Mutations in a nanobody against a Marinobacter tail protein

The nanobody covered a largely hydrophobic patch of strands and loops on the tail protein of Marinobacter sp. Structures and mutation effects alike came from computational prediction, and none was measured.

Target: MIYTATITTSKNTALAALKHTVLNVTKGLVYKVEFYFPSGSAGLMGLAVFDGLFQLWPSTVGEFFASDDETISFDDMYLKEAAPYQLDIYTYNLDDTYDHQAQARVGLVSQDVYMARWLPTMGYDYFVELLNKMAAEQAKMAAEQAAQLQDTPYEWLVKQLEVSE

Starting nanobody: QVQLQESGGGLVQAGGSLRLSCAASGNTSSILTTGWYRQAPGKEREFVAGILYEPPRYADSVKGRFTISRDNAKNTVYLQMNSLKPEDTAVYYCAAQLLGEKYLYWGQGTQVTVSS

The two are predicted to dock like this:
Amino acid sequence: MIYTATITTSKNTALAALKHTVLNVTKGLVYKVEFYFPSGSAGLMGLAVFDGLFQLWPSTVGEFFASDDETISFDDMYLKEAAPYQLDIYTYNLDDTYDHQAQARVGLVSQDVYMARWLPTMGYDYFVELLNKMAAEQAKMAAEQAAQLQDTPYEWLVKQLEVSE
Amino acid sequence: QVQLQESGGGLVQAGGSLRLSCAASGNTSSILTTGWYRQAPGKEREFVAGILYEPPRYADSVKGRFTISRDNAKNTVYLQMNSLKPEDTAVYYCAAQLLGEKYLYWGQGTQVTVSS
């Protein structure tokens, strides 16, 4: 599923008072991201995306994408698991004369569809190994850790893999 | 690096009010985002309120009832919770993201229980 927002940011929209736009999505895995900057902004319009308090894109916290007549396009593997199912787009426009537009495009699939698509190729063996590492770490944690899990299921899974490396 | 400490949780009757506090220490000048999440038993942690850029943001379920504010002199963020409902029962976590760091910093959490 491809979710899109076209964002018009008024002239003189300062970094201290960014425009906030909500992109409503569903639960699932973000696999593709695109930001289209039409010609004419000369890099004076910038865009960043948050999930709650967490800056997703760009991954360099405090930075913005800014461009002129370009589509910035990349793949990701971000699991949007918890409510509210939205992404928060912040834009500035330092142009003192013209409003500028940008378009955000986010590709998202359900976790079940992603796994059904890739399991028959490589993902099955990787996924089984991941589950085994998770089960082993869960048995260890059950003896030691209080019931306070602060991570999302996706982030918890990634952390278990990093520890095993 | 920052350390976050919540306080002000407790038991309250439905329709009552509480004020949560989150005191930050360490590299507080680099905080880009700060705010509150909550986690009810058996549920995922969810966003409640945040200060990223003006104006503050709120989850739809708390909008109009909760107010976030910040005292920069004390490096403290407050969550004023009014018209509390049993559905607001959760552990409330303070969180912050720092410039140049990809990781969210978390407090220990404070329990809020709203009885009917």

Numbering is sequential along each chain and follows no antibody scheme. The patch included target F50, L53, F54, V61 and Y90, alongside the polar H20 and D88. All mutations were in the binder. Each mutant was built from and compared with the reference, the best design up to that point.

Mutant 1 carried G35->L + I51->T + R57->L + E101->R. In CDR2, R57 had contacted target H20, G52 and Y90 and formed a salt bridge with D88, while the other three only grazed the target. The mutant was predicted to underperform the reference by a wide margin. No reliable pose emerged, and no single mutation could be blamed.

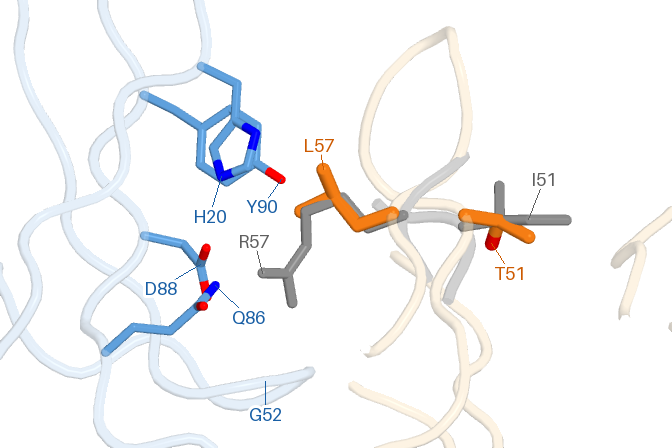
R57->L and I51->T with target H20, D88 and Y90; old side chains are gray, new ones orange and target residues blue. These views use one predicted model apiece and draw its polar contacts as dashes; only those that persist from model to model count as bonds in the text.

Mutant 2 combined G35->T + Y53->Q + K102->N + Y103->H. Y53 had rested on target L18, F50 and Y90, and K102 on target S59; the others contributed little contact. So edited, the binder was expected to bind far less strongly. Its placement was uncertain, although losing an aromatic ring from a hydrophobic surface may have contributed.

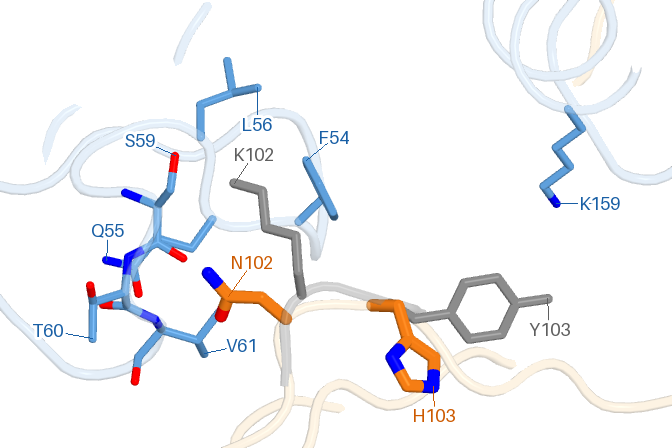
K102->N and Y103->H with target F54, S59 and V61.

Mutant 3 introduced L52->Y + Y53->R + R57->N + K102->R. L52 had lain against target F50, L53 and Y90, and the other three had the contacts described above. The prediction was a better binder, which became the reference. Y52 covered target L18, F50 and Y90, apparently taking over the former role of Y53. R53 hydrogen-bonded to the target L15 backbone and touched A16, N57 retained only target H20, and R102 stayed on target S59. The gain, which belonged to the set as a whole, came despite the lost salt bridge and a like-charge approach of binder E44 to target E81.

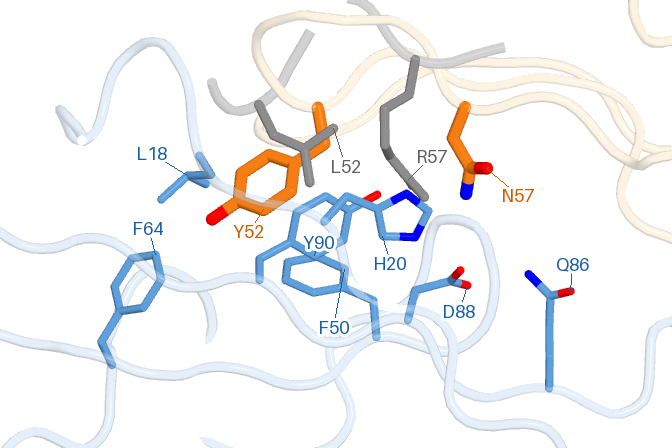
R57->N and L52->Y with target L18, H20, F50, D88 and Y90.

Mutant 4 made the change N57->S, at a residue touching target H20. It roughly matched the reference in predicted binding and was not kept. S57 exchanged that contact for a hydrogen bond to target D88, suggesting that either small polar side chain suited this spot.

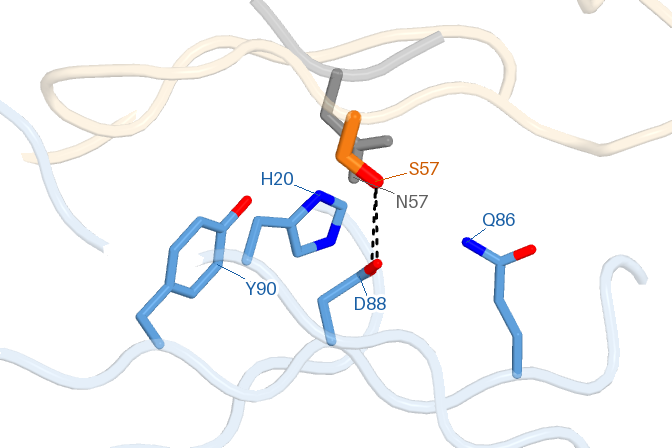
N57->S with target H20, D88 and Y90.

Mutant 5 carried I51->M + Y52->W + Q97->L + Y105->F. Y52 had covered target L18, F50 and Y90, and Q97 in CDR3 had met target F54, V61 and the Q55 backbone. The other two were peripheral. Modelled binding was much weaker, with no dependable pose. Tryptophan may have been too bulky, and leucine has no side-chain hydrogen bond to offer, but neither effect was isolated.

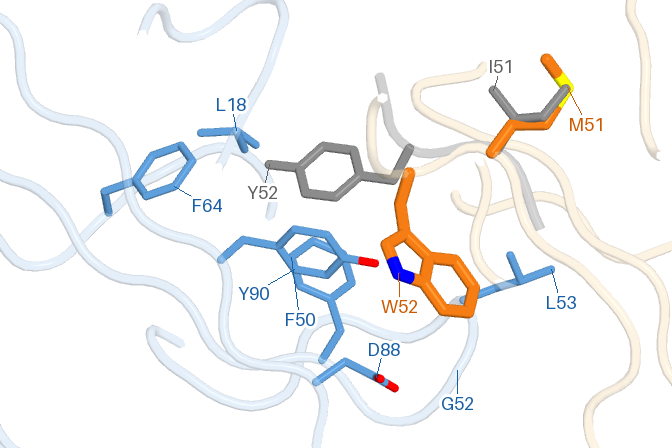
Y52->W and I51->M with target L18, F50, L53 and Y90.

Mutant 6 combined T33->A + I51->A + Y52->M + R102->H. In CDR1, T33 had touched target F50 and L53 and hydrogen-bonded to the latter's backbone. Y52 and R102 sat as in mutant 3, and I51 made marginal contact. The result was a far worse predicted binder that could not be placed with confidence. Removing both the threonine hydroxyl and the tyrosine ring was a plausible cause.

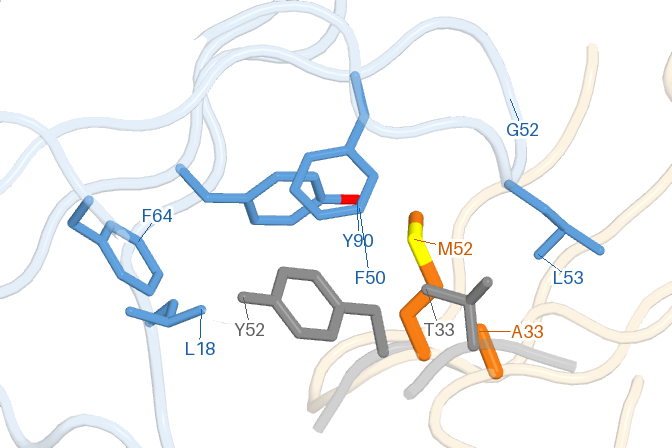
Y52->M and T33->A with target F50, L53 and Y90.

Mutant 7 introduced L32->Q + T34->D + Y52->R + L99->Q. L32 and Y52 had both leaned on target F50, whereas T34 and L99 only brushed the surface. This design fell far short of the reference in computed binding and had no settled pose. Polar and charged replacements probably suited the hydrophobic patch poorly.

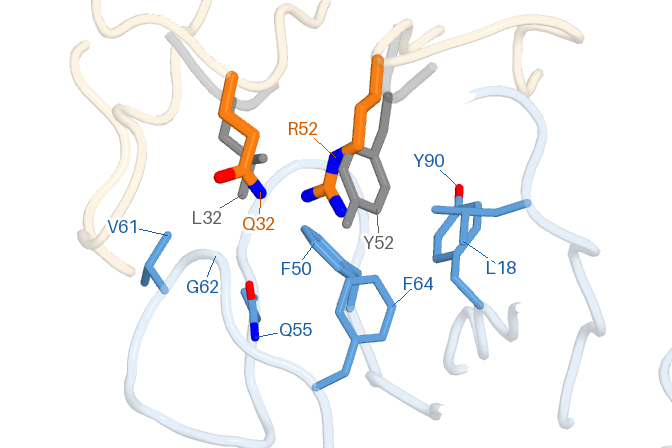
Y52->R and L32->Q with target L18, F50, V61 and Y90.

Mutant 8 tested P55->V, at a CDR2 proline without persistent target contact. It was predicted to bind more strongly and became the reference. V55 packed against target L18 and Y90, while binder R53 lost its hydrogen bond to target L15 and its contact with A16. Extending the hydrophobic cluster around Y52 apparently outweighed those losses.

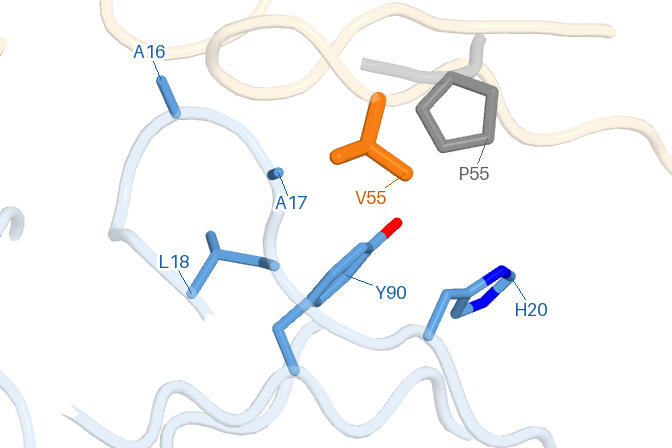
P55->V with target A16, L18, H20 and Y90.

Mutant 9 made the change T33->Y, at the threonine that touched target F50 and bonded to the L53 backbone. The computed outcome was a much poorer binder. Y33 touched target F50, G52 and L53 and hydrogen-bonded to Y90, but the original backbone bond disappeared. So did bonds from binder G100 and R102 to target V61 and L56, respectively, suggesting that the large ring disturbed the fit well beyond its own site.

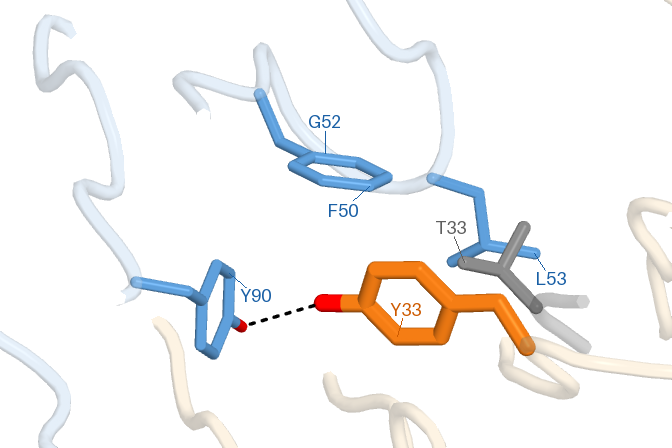
T33->Y with target F50, G52, L53 and Y90.

Mutant 10 carried L104->Y, at a CDR3 leucine spanning target L53 and F54. It underperformed the reference in predicted binding. Y104 retained only target F54, and binder R102 lost its contacts with target F54 and L56. Binder Y37 and W106 now reached target F54, but leucine seemed the better shape for this site.

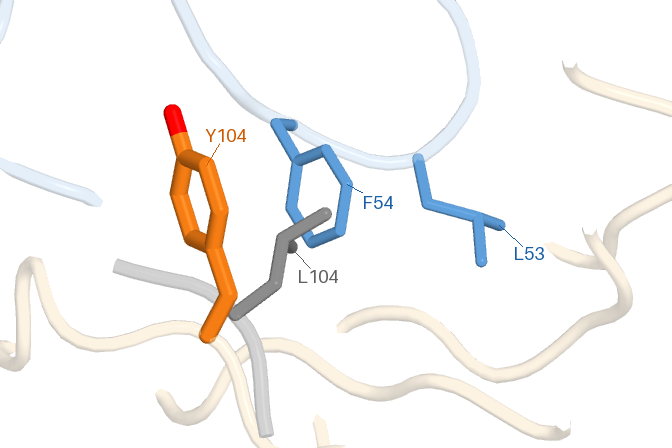
L104->Y with target L53 and F54.

Mutant 11 combined T33->V + Y52->I + R53->L + N57->R. In the reference, T33 and Y52 held their earlier contacts, R53 touched target L15, and N57 met target H20 and D88. Binding was expected to be far weaker. The pose shifted, with the new leucine on target F50, G62 and F64, and I52 no longer on target L18. V33 lacked the backbone hydrogen bond, and R57 did not recover its salt bridge. Added hydrophobic contact apparently failed to compensate.

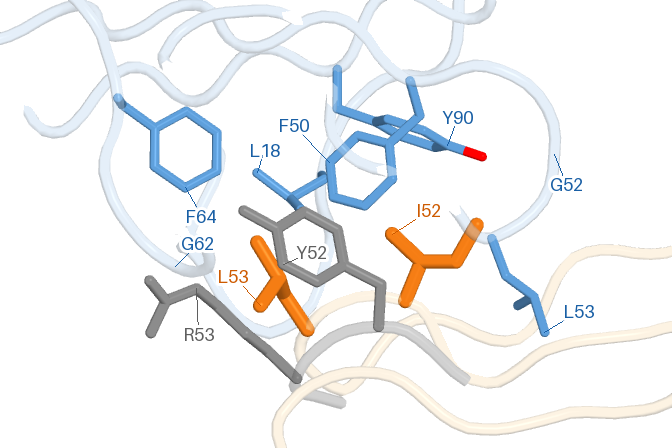
Y52->I and R53->L with target L18, F50, F64 and Y90.

Mutant 12 tested G35->R, at a CDR1 glycine just within reach of target L53. The prediction was a far worse binder, without a reliable pose. Together with mutants 1 and 2, this suggested that the position had little room for a side chain.

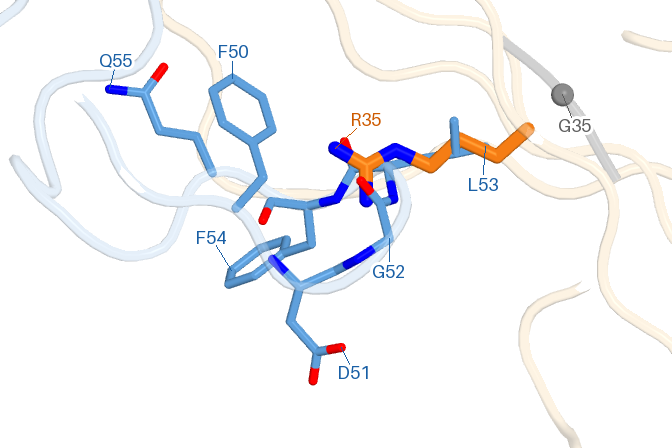
G35->R with target G52, L53 and F54.

Mutant 13 introduced L32->R, replacing a leucine that rested on target F50. It trailed the reference badly in modelled binding. The pose moved, R32 lay against target V61, and binder G100 and R102 lost their bonds to the target backbone. A charge was probably unwelcome on this nonpolar surface.

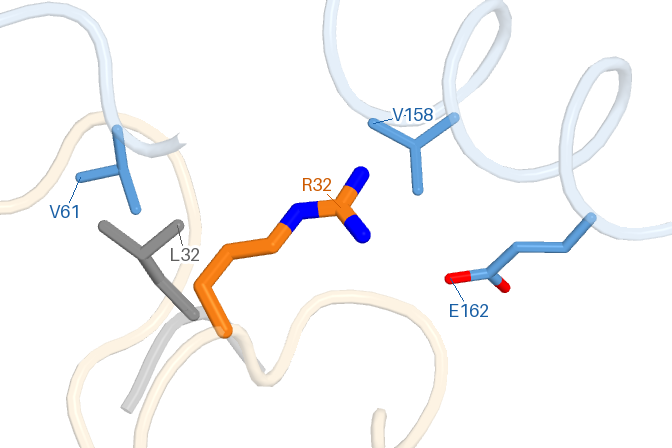
L32->R with target V61, V158 and E162.

Mutant 14 carried I51->D, at a residue that scarcely met target L53. It was predicted to bind about as strongly and was not adopted. D51 remained equally marginal, which probably explained the tolerance and made position 51 an unlikely culprit in mutants 1, 5 and 6.

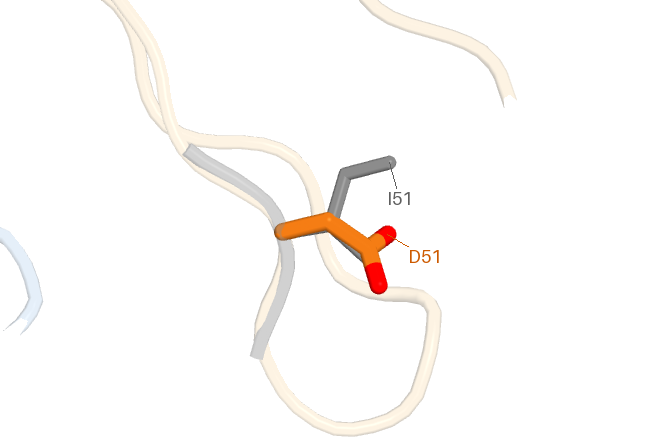
Close-up of I51->D, with no target residue near enough to be drawn.

Mutant 15 made the change L32->M, again at the leucine on target F50. Predicted binding was essentially unchanged, and the reference stood. M32 kept target F50 and added V61, consistent with a preference for nonpolar side chains here.

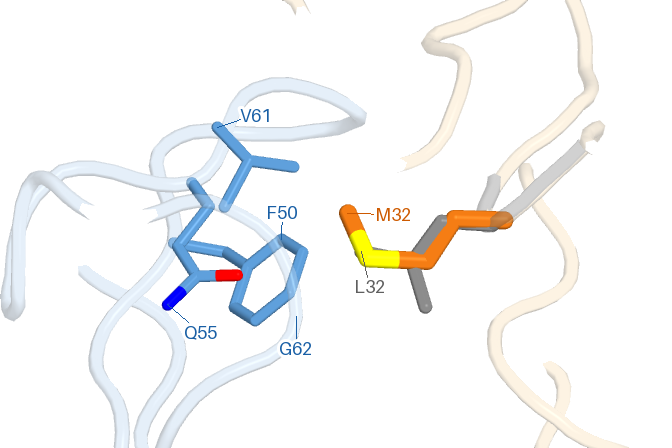
L32->M with target F50, V61 and G62.

Mutant 16 combined R53->D + L98->T + G100->A + Y103->L. R53 had touched target L15, and G100 had formed a backbone-to-backbone bond with target V61; the others made glancing contact. The mutant approximately equalled the reference in computed binding and was not retained. D53 barely reached the target, A100 lost the bond, and binder V55 left target Y90, while binder L99 gained target V61. These lost contacts appeared dispensable in this combination.

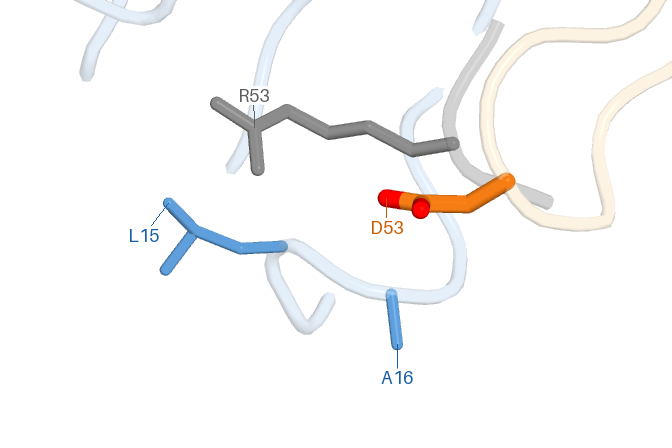
R53->D with target L15 and A16.

The best design overall was mutant 8, carrying L52->Y + Y53->R + P55->V + R57->N + K102->R. It had a confidently modelled interface and was predicted to bind far better than the starting nanobody.

Final nanobody: QVQLQESGGGLVQAGGSLRLSCAASGNTSSILTTGWYRQAPGKEREFVAGIYREVPNYADSVKGRFTISRDNAKNTVYLQMNSLKPEDTAVYYCAAQLLGERYLYWGQGTQVTVSS

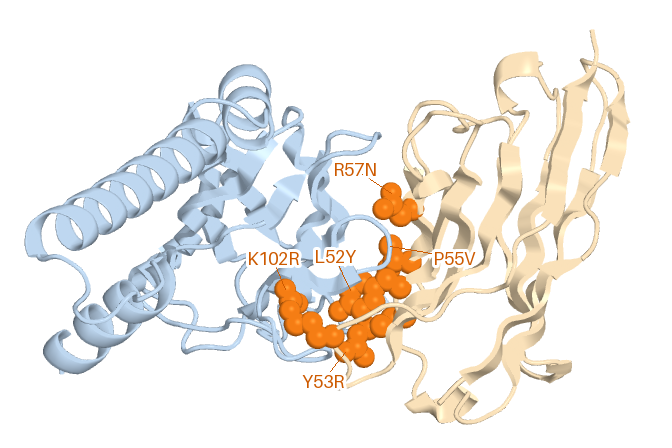
The final complex, with the target pale blue, the binder pale orange and side chains that differ from the start as orange spheres.

The predictions favored hydrophobic cover of target L18, F50 and Y90, supplied by binder Y52 and V55 with leucine or methionine at 32. Target L53 was enclosed by binder T33, framework Y37 and F47, and L104, with T33 and Y37 also bonding to its backbone. Binder Q97 and R102 paired packing on target F54 with hydrogen bonds to the neighboring backbone, although neither was varied alone. Asparagine or serine at binder position 57 sufficed beside target H20 and D88, and positions 51 and 53 tolerated aspartate. The predictions argued against replacing binder G35, placing a positive charge at 32, or enlarging 33 or 104 to tyrosine.